Reshaping a nanobody against the quinol monooxygenase YgiN

The target is the quinol monooxygenase YgiN from Bacillales: MLTIIAKMIAKEGKEEETFQVLKKLIKPTQEEDGNILYNLHRQPDNPKAFFFYEVWASEEAFQAHTQSEHILRYREKMSDLLDEREVYPLSKID

The starting design is a 113-residue nanobody: DVQLVESGGGLVQPGGSLRLSCAASESSFNLNFMAWYRQGPGEQRELVAVIYLKNNTQYADSVKGRFTISRDNAKNMVYLLMSNLRPEDTAVYYCNRLGSIPWGQGTQVTVSS

Backbone model:
């Protein structure tokens, strides 16, 4: 299993648009083969900061996800909306 | 600040080869899933190749069979071996963690007879 934390920092003034774009990713991603968990979180003290907490059955399932239509459409908007984005692949220790 | 630095670009004739390199400015910087992108004149930046932690790879159709992405985790390096280069491969090439922002300065590859 593969755990992913994805951090997104919206540009000033783009917080609401970023939220709406990221929210649209949730249902299509949860319907993908090999998606176990896909939750969007917002940092309480920073309205610009968004986090996806993701669990995938395999690295191959995540690979397929990165090529999905809904992710490719989001990628096109990413530079207009975000100051920062980072992906942290993790292994569960316990 | 830790930066990803691209190198190895240059001028090459059609059919030629180049190896691009990507290094973190600090050896403690975790590379994660790594990718090469390119942006040609007047074009949008496109994803060229990806290498995942288990060394699985993906390629754009336009480069499949000609380009090879690889990594050396001991040296904290990622490479793009480009073979059988064509004029349409002319672009600034960027490396980054897959899906990360912001971008480095890139390295220019020019394929011209």
């Amino acid at each position: 299993m593969l755990t992913i934390i994805a951090k997104m920092i919206a540009k000033e003034g783009k917080e609401e648009e970023t939220f709406q774009v990221l929210k649209k990713l949730i249902k299509p991603t949860q319907e993908e083969d090999g998606n176990i968990l896909y939750n969007l979180h917002r940092q309480p003290d920073n309205p610009k900061a968004f986090f996806f907490y993701e669990v995938w059955a395999s690295e191959e399932a995540f690979q397929a996800h990165t090529q999905s239509e809904h992710i490719l459409r989001y990628r096109e908007k990413m530079s207009d909306l975000l100051d920062e984005r980072e992906v942290y692949p993790l292994s569960k220790i316990d | 600040d830790v930066q990803l630095v691209e190198s190895g670009g240059g001028l090459v004739q059609p059919g030629g080869s180049l190896r691009l390199s990507c290094a973190a400015s600090e050896s403690s910087f975790n590379l994660n899933f790594m990718a090469w992108y390119r942006q040609g004149p007047g074009e949008q930046r496109e994803l060229v190749a990806v290498i995942y932690l288990k060394n699985n790879t993906q390629y754009a159709d336009s480069v499949k069979g000609r380009f090879t992405i690889s990594r050396d985790n001991a040296k904290n390096m990622v490479y793009l071996l480009m073979s059988n280069l064509r004029p349409e491969d002319t672009a600034v090439y960027y490396c980054n963690r897959l899906g990360s922002i912001p971008w480095g300065q890139g390295t220019q590859v020019t394929v011209s007879s």

Residues are numbered sequentially along each chain, not by an antibody scheme. Every structure and change in binding here is computed, not measured.

The nanobody sits across target strands and neighbouring helices. In CDR1, Phe33 rests on target Ile4, Phe62 and Pro89. CDR2 meets the helix bearing target Glu59 and Gln63. In CDR3, Arg97 forms a salt bridge with target Glu86, while Ile101 lies against target Met78 and Leu82 and pairs its backbone with target Arg85. Each step mutates the working design, the best nanobody so far, and is compared with it.

What do R97G and I101L do in CDR3?

Result: Predicted binding is greatly reduced, and the starting design stays. No reliable pose emerges, so the new contacts are unknown. Glycine cannot make the salt bridge to target Glu86, a plausible cost, though leucine may also contribute.

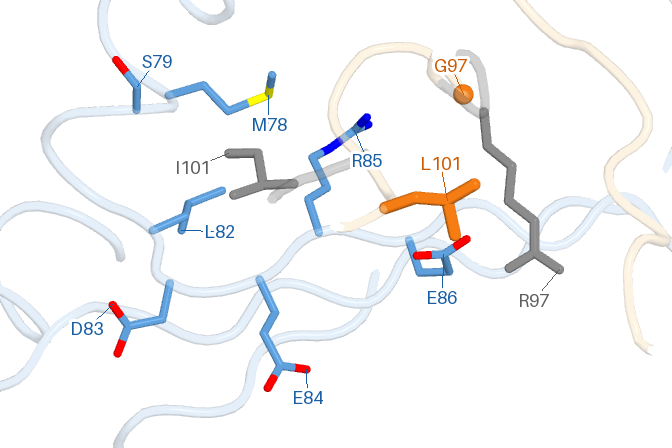
R97G and I101L overlaid on the earlier pose near target Met78, Arg85 and Glu86, with old side chains gray, new ones orange and target residues blue. The close-ups each come from a single predicted structure, whose polar contacts are dashed; the text follows the consensus of the predictions, so the two can differ.

What happens with N32F in CDR1 and S100A in CDR3?

Result: Predicted binding improves, and both mutations enter the working design. Asn32 hydrogen-bonds to the backbone of target Val87, whereas Phe32 lies against target Glu86 and Tyr88. Ala100 gives up serine's hydrogen bond to target Glu86. Aromatic packing may outweigh the lost polar contacts.

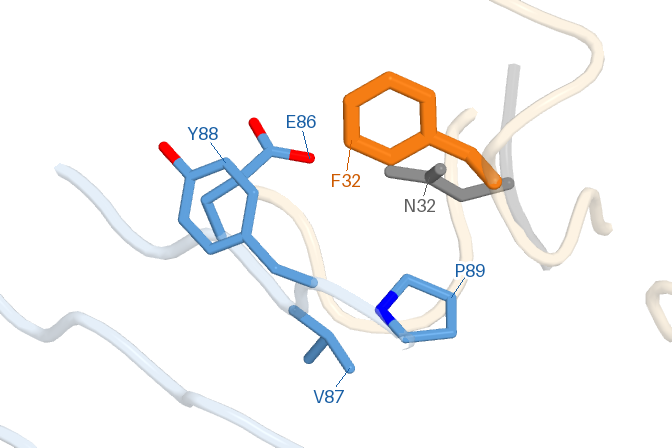
N32F beside target Glu86, Val87 and Tyr88.

How do Q58D in CDR2 and I101Y in CDR3 fare?

Result: The pair brings a predicted loss and is dropped. The shorter Asp58 hydrogen-bonds to target Gln63 but no longer reaches target Gln67. Tyr101 keeps the backbone pairing yet loses target Leu82, suggesting that a ring fits this nonpolar patch less well.

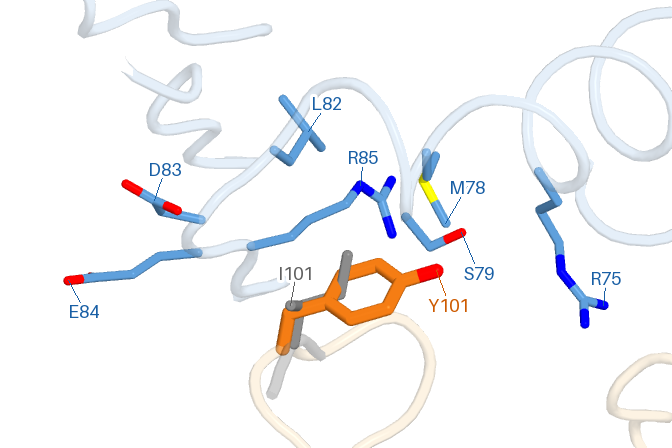
I101Y near target Met78, Leu82 and Arg85.

What about F32L with G99A?

Result: Predicted binding is reduced, so neither is kept. Leu32 touches target Pro89 instead of Glu86 and Tyr88, while Ala99 preserves glycine's backbone hydrogen bond to target Arg85. Being nonpolar may not be enough at position 32.

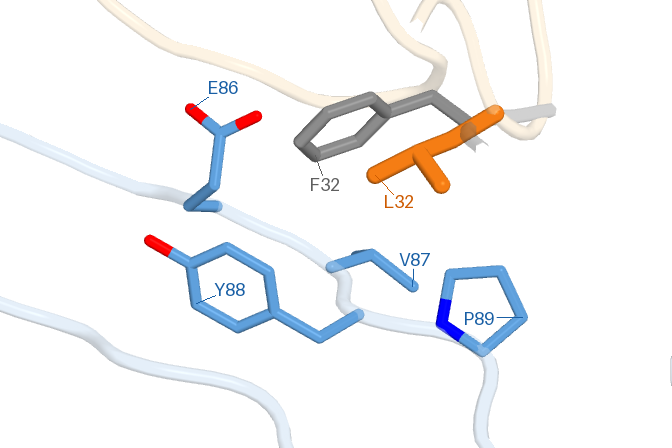
F32L beside target Glu86, Tyr88 and Pro89.

What follows from L53I and T57I in CDR2?

Result: Predicted binding is essentially unchanged, and the working design stands. Ile53 still rests on target Pro89, but positions 53 and 57 lose their backbone hydrogen bonds to target Glu59 and Gln63, respectively. Binder Tyr52 gains contact with that glutamate, perhaps compensating.

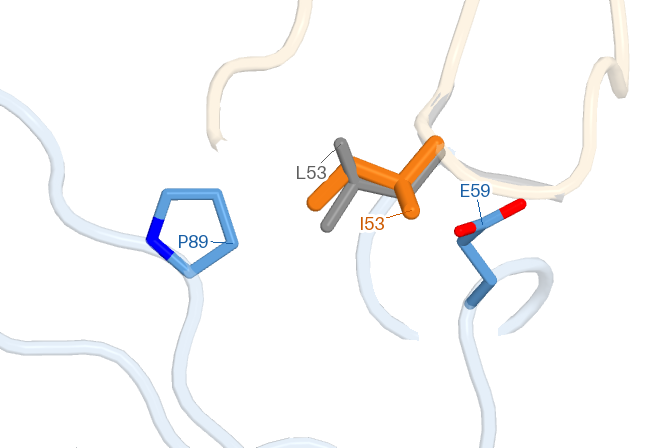
L53I with target Glu59 and Pro89.

How does the design respond to Y52D and R97K?

Result: There is a predicted loss, and both are set aside. Asp52 gives up the ring's contacts with target Phe62 and Gln63 and puts negative charge beside target Glu59, which loses backbone hydrogen bonds from binder Leu53 and Lys54. Lys97 keeps the salt bridge, making aspartate the likelier cause.

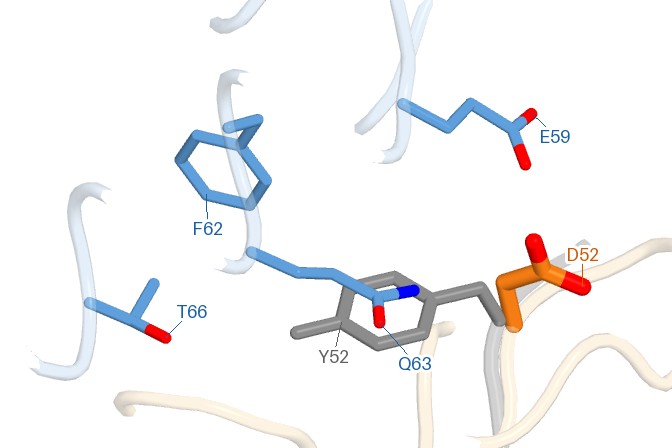
Y52D near target Glu59, Phe62 and Gln63.

What do L98G and G99S do in CDR3?

Result: Predicted binding falls sharply, and the pair is discarded. The variant has no dependable pose. In the working design, Leu98 only grazes the target and Gly99 bonds through its backbone to target Arg85. These contacts do not explain so large a loss, though the loop's shape may change.

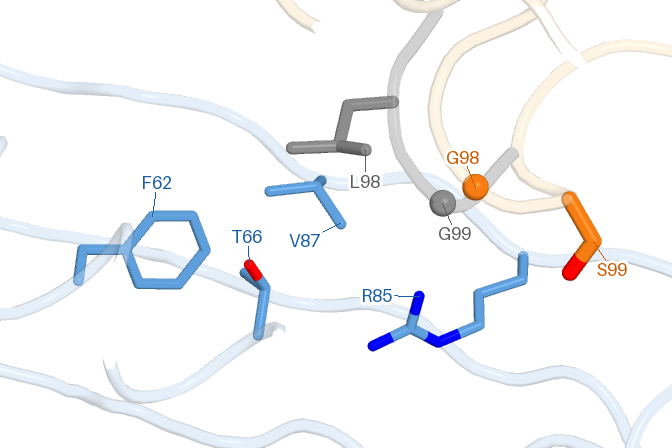
L98G and G99S overlaid on the earlier pose near target Phe62, Arg85 and Val87.

What happens with Y52W and K54S in CDR2?

Result: A predicted gain carries both into the working design. The broader ring of Trp52 keeps target Phe62 and Gln63 and adds Glu59. Ser54 retains lysine's backbone hydrogen bond to that glutamate and adds another through its side chain. Either change could help.

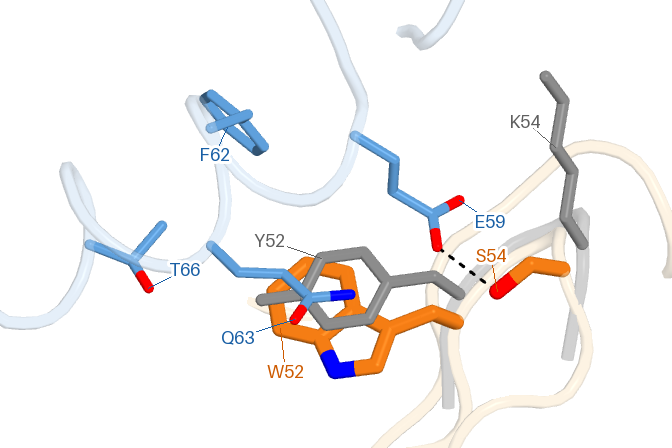
Y52W and K54S beside target Glu59, Phe62 and Gln63.

How do L31Y in CDR1 and G99D in CDR3 fare?

Result: Predicted binding is improved, and both are adopted. Tyr31, like leucine, only brushes target Pro89. Asp99 keeps the backbone bond to target Arg85 while adding a salt bridge to target Arg75 and contact with Met78. The new charge pair is the likelier source of the gain.

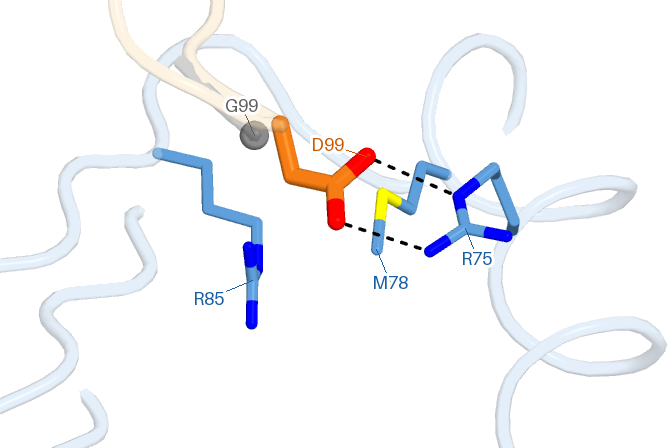
G99D among target Arg75, Met78 and Arg85.

What about F29L in CDR1 with N56T in CDR2?

Result: Both join the working design with a predicted gain. Neither residue at position 29 makes lasting contact with the target. Thr56 hydrogen-bonds to target Gln63, which asparagine only skims, so its hydroxyl may help anchor CDR2.

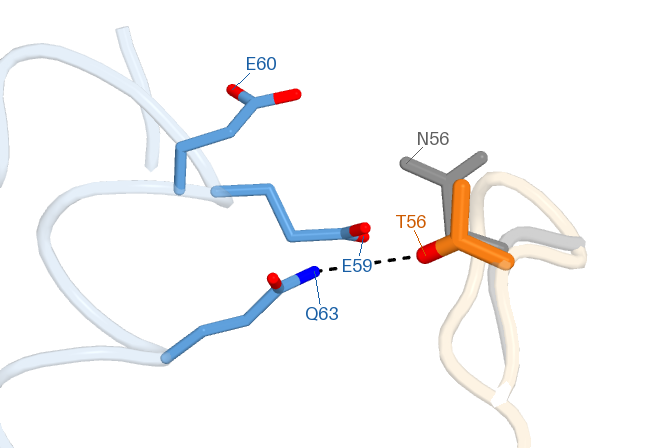
N56T near target Glu59, Glu60 and Gln63.

What follows from F32N and D99E?

Result: The predicted loss is large, and neither is retained. Asn32 leaves target Tyr88 for Pro89. The longer Glu99 forms salt bridges with target Arg75 and Arg85, but loses the Met78 contact and the backbone bond. An extra charge pair does not appear to make up for the poorer fit.

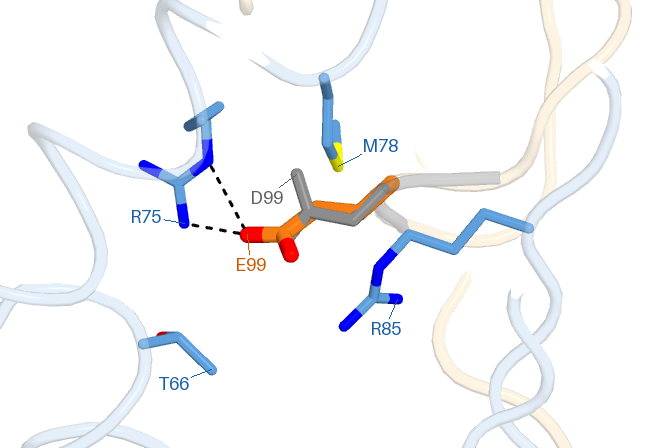
D99E near target Arg75, Met78 and Arg85.

What do S28I and Y31R do in CDR1?

Result: Predicted binding holds about level, and the working design stays. Position 28 has no lasting target contact before or after, and Arg31 skims target Pro89 just as tyrosine does. Both seem peripheral to the interface.

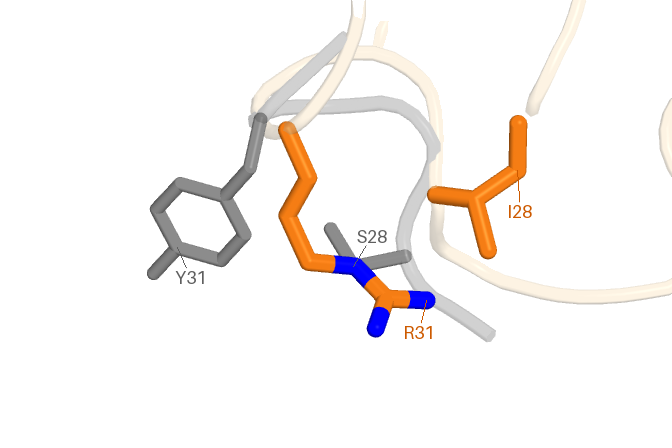
S28I and Y31R, with no target residue close enough to draw.

And S28I with N30R?

Result: Predicted binding is again about the same, so neither is adopted. Old and new side chains alike make no persistent contact with the target, which probably explains why their chemistry matters so little.

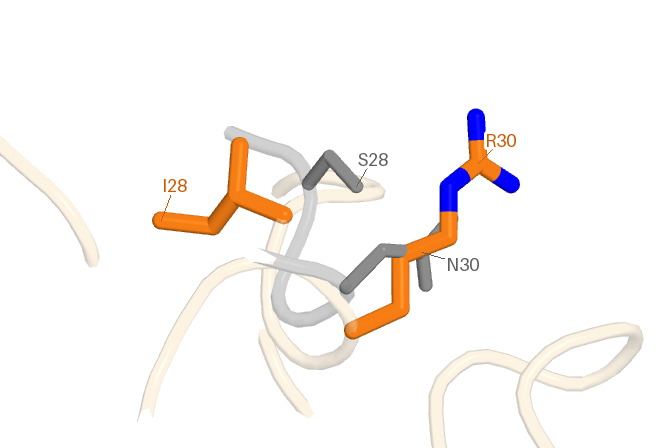
S28I and N30R, with no target residue near enough to show.

How do Y31F and F32P fare?

Result: The pair is dropped with a predicted loss. Phe31 loses tyrosine's faint touch on target Pro89, and Pro32 contacts that proline instead of target Tyr88. As with leucine and asparagine at position 32, losing the ring contact accompanies weaker predicted binding.

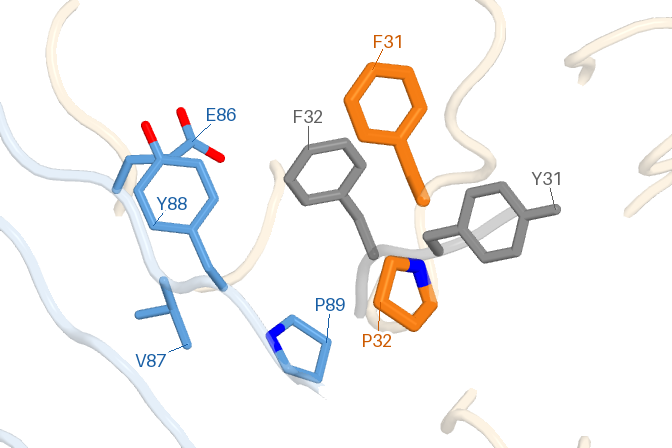
Y31F and F32P near target Tyr88 and Pro89.

What happens with A100F and I101L in CDR3?

Result: Predicted binding is reduced, and the working design stands. Leu101 reproduces isoleucine's contacts. Phe100 presses on target Glu86 and Val87, where alanine scarcely touches the strand, and binder Arg97 loses its salt bridge. The bulky ring may crowd out that charge pair.

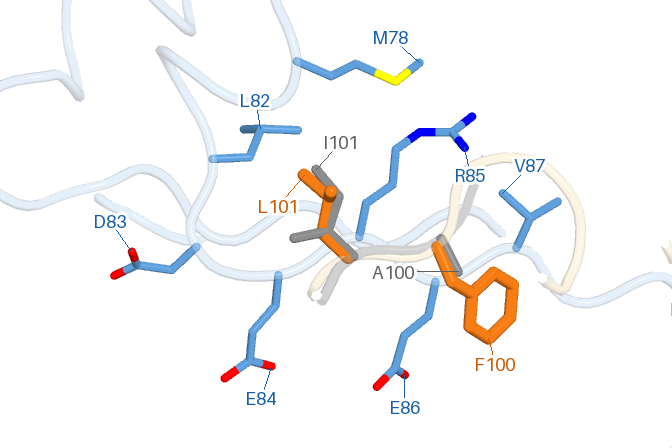
A100F and I101L along target Met78, Arg85, Glu86 and Val87.

What about R97L with I101E?

Result: A large predicted loss rules out the pair. Leu97 cannot form the salt bridge to target Glu86. Glu101 keeps the backbone pairing and gains a hydrogen bond to target Ser79, but loses Leu82 and brings charge against Met78. Both changes are plausibly costly.

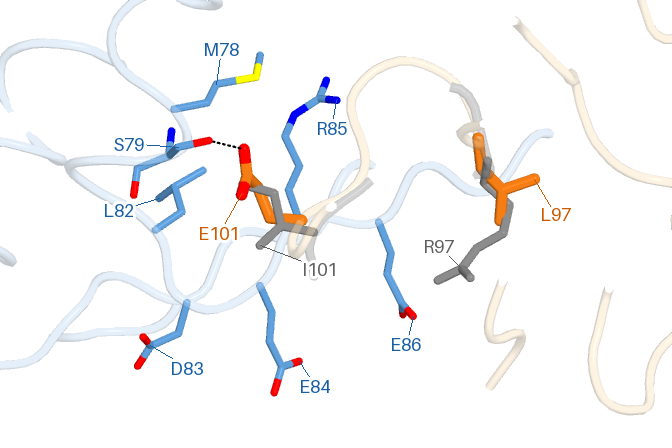
R97L and I101E near target Met78, Ser79, Leu82 and Glu86.

How does the design respond to L53H and A100E?

Result: Predicted binding drops steeply, and neither is kept. His53 loses leucine's contacts with target Glu59 and Pro89. Glu100 gains a hydrogen bond to the backbone of target Val87 but sits near target Glu86, where like charges probably repel. Binder Phe32 also slips off target Tyr88.

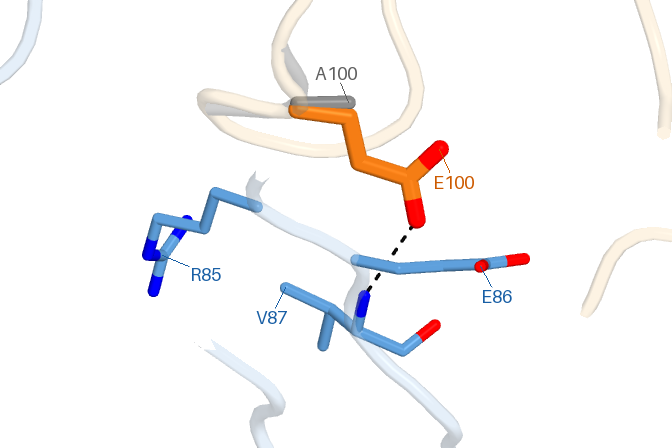
A100E beside target Arg85, Glu86 and Val87.

The best design overall carries F29L, L31Y, N32F, Y52W, K54S, N56T, G99D and S100A. Its modelled interface is confident, and its predicted binding is far better than at the start.

Its sequence is: DVQLVESGGGLVQPGGSLRLSCAASESSLNYFFMAWYRQGPGEQRELVAVIWLSNTTQYADSVKGRFTISRDNAKNMVYLLMSNLRPEDTAVYYCNRLDAIPWGQGTQVTVSS

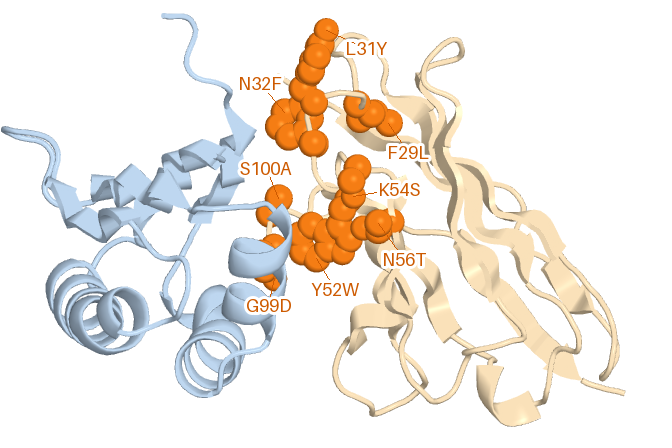
The final complex, with the target pale blue, the binder pale orange and the mutated side chains as orange spheres.

What does this target want from a binder? Because the mutations come in pairs, preferences at single positions are inferences. The predictions favor aromatic rings at binder position 32, against target Tyr88, and at 52, against target Glu59, Phe62 and Gln63. The unvaried Phe33 covers the nonpolar patch around target Ile4 and Pro89. Elsewhere in CDR2, they favor an aliphatic residue at 53 and small hydroxyl side chains at 54 and 56, which bond to target Glu59 and Gln63.

In CDR3, they favor a positive charge at 97 facing target Glu86, aspartate at 99 facing target Arg75, a small residue at 100, and isoleucine at 101 against target Met78 and Leu82, with the backbone bonds to target Arg85 intact. Binder positions 28, 30 and 31 appear tolerant. The predictions argue against acidic residues at 52, 100 or 101, bulk at 100, and giving up the ring at 32 or the charge at 97.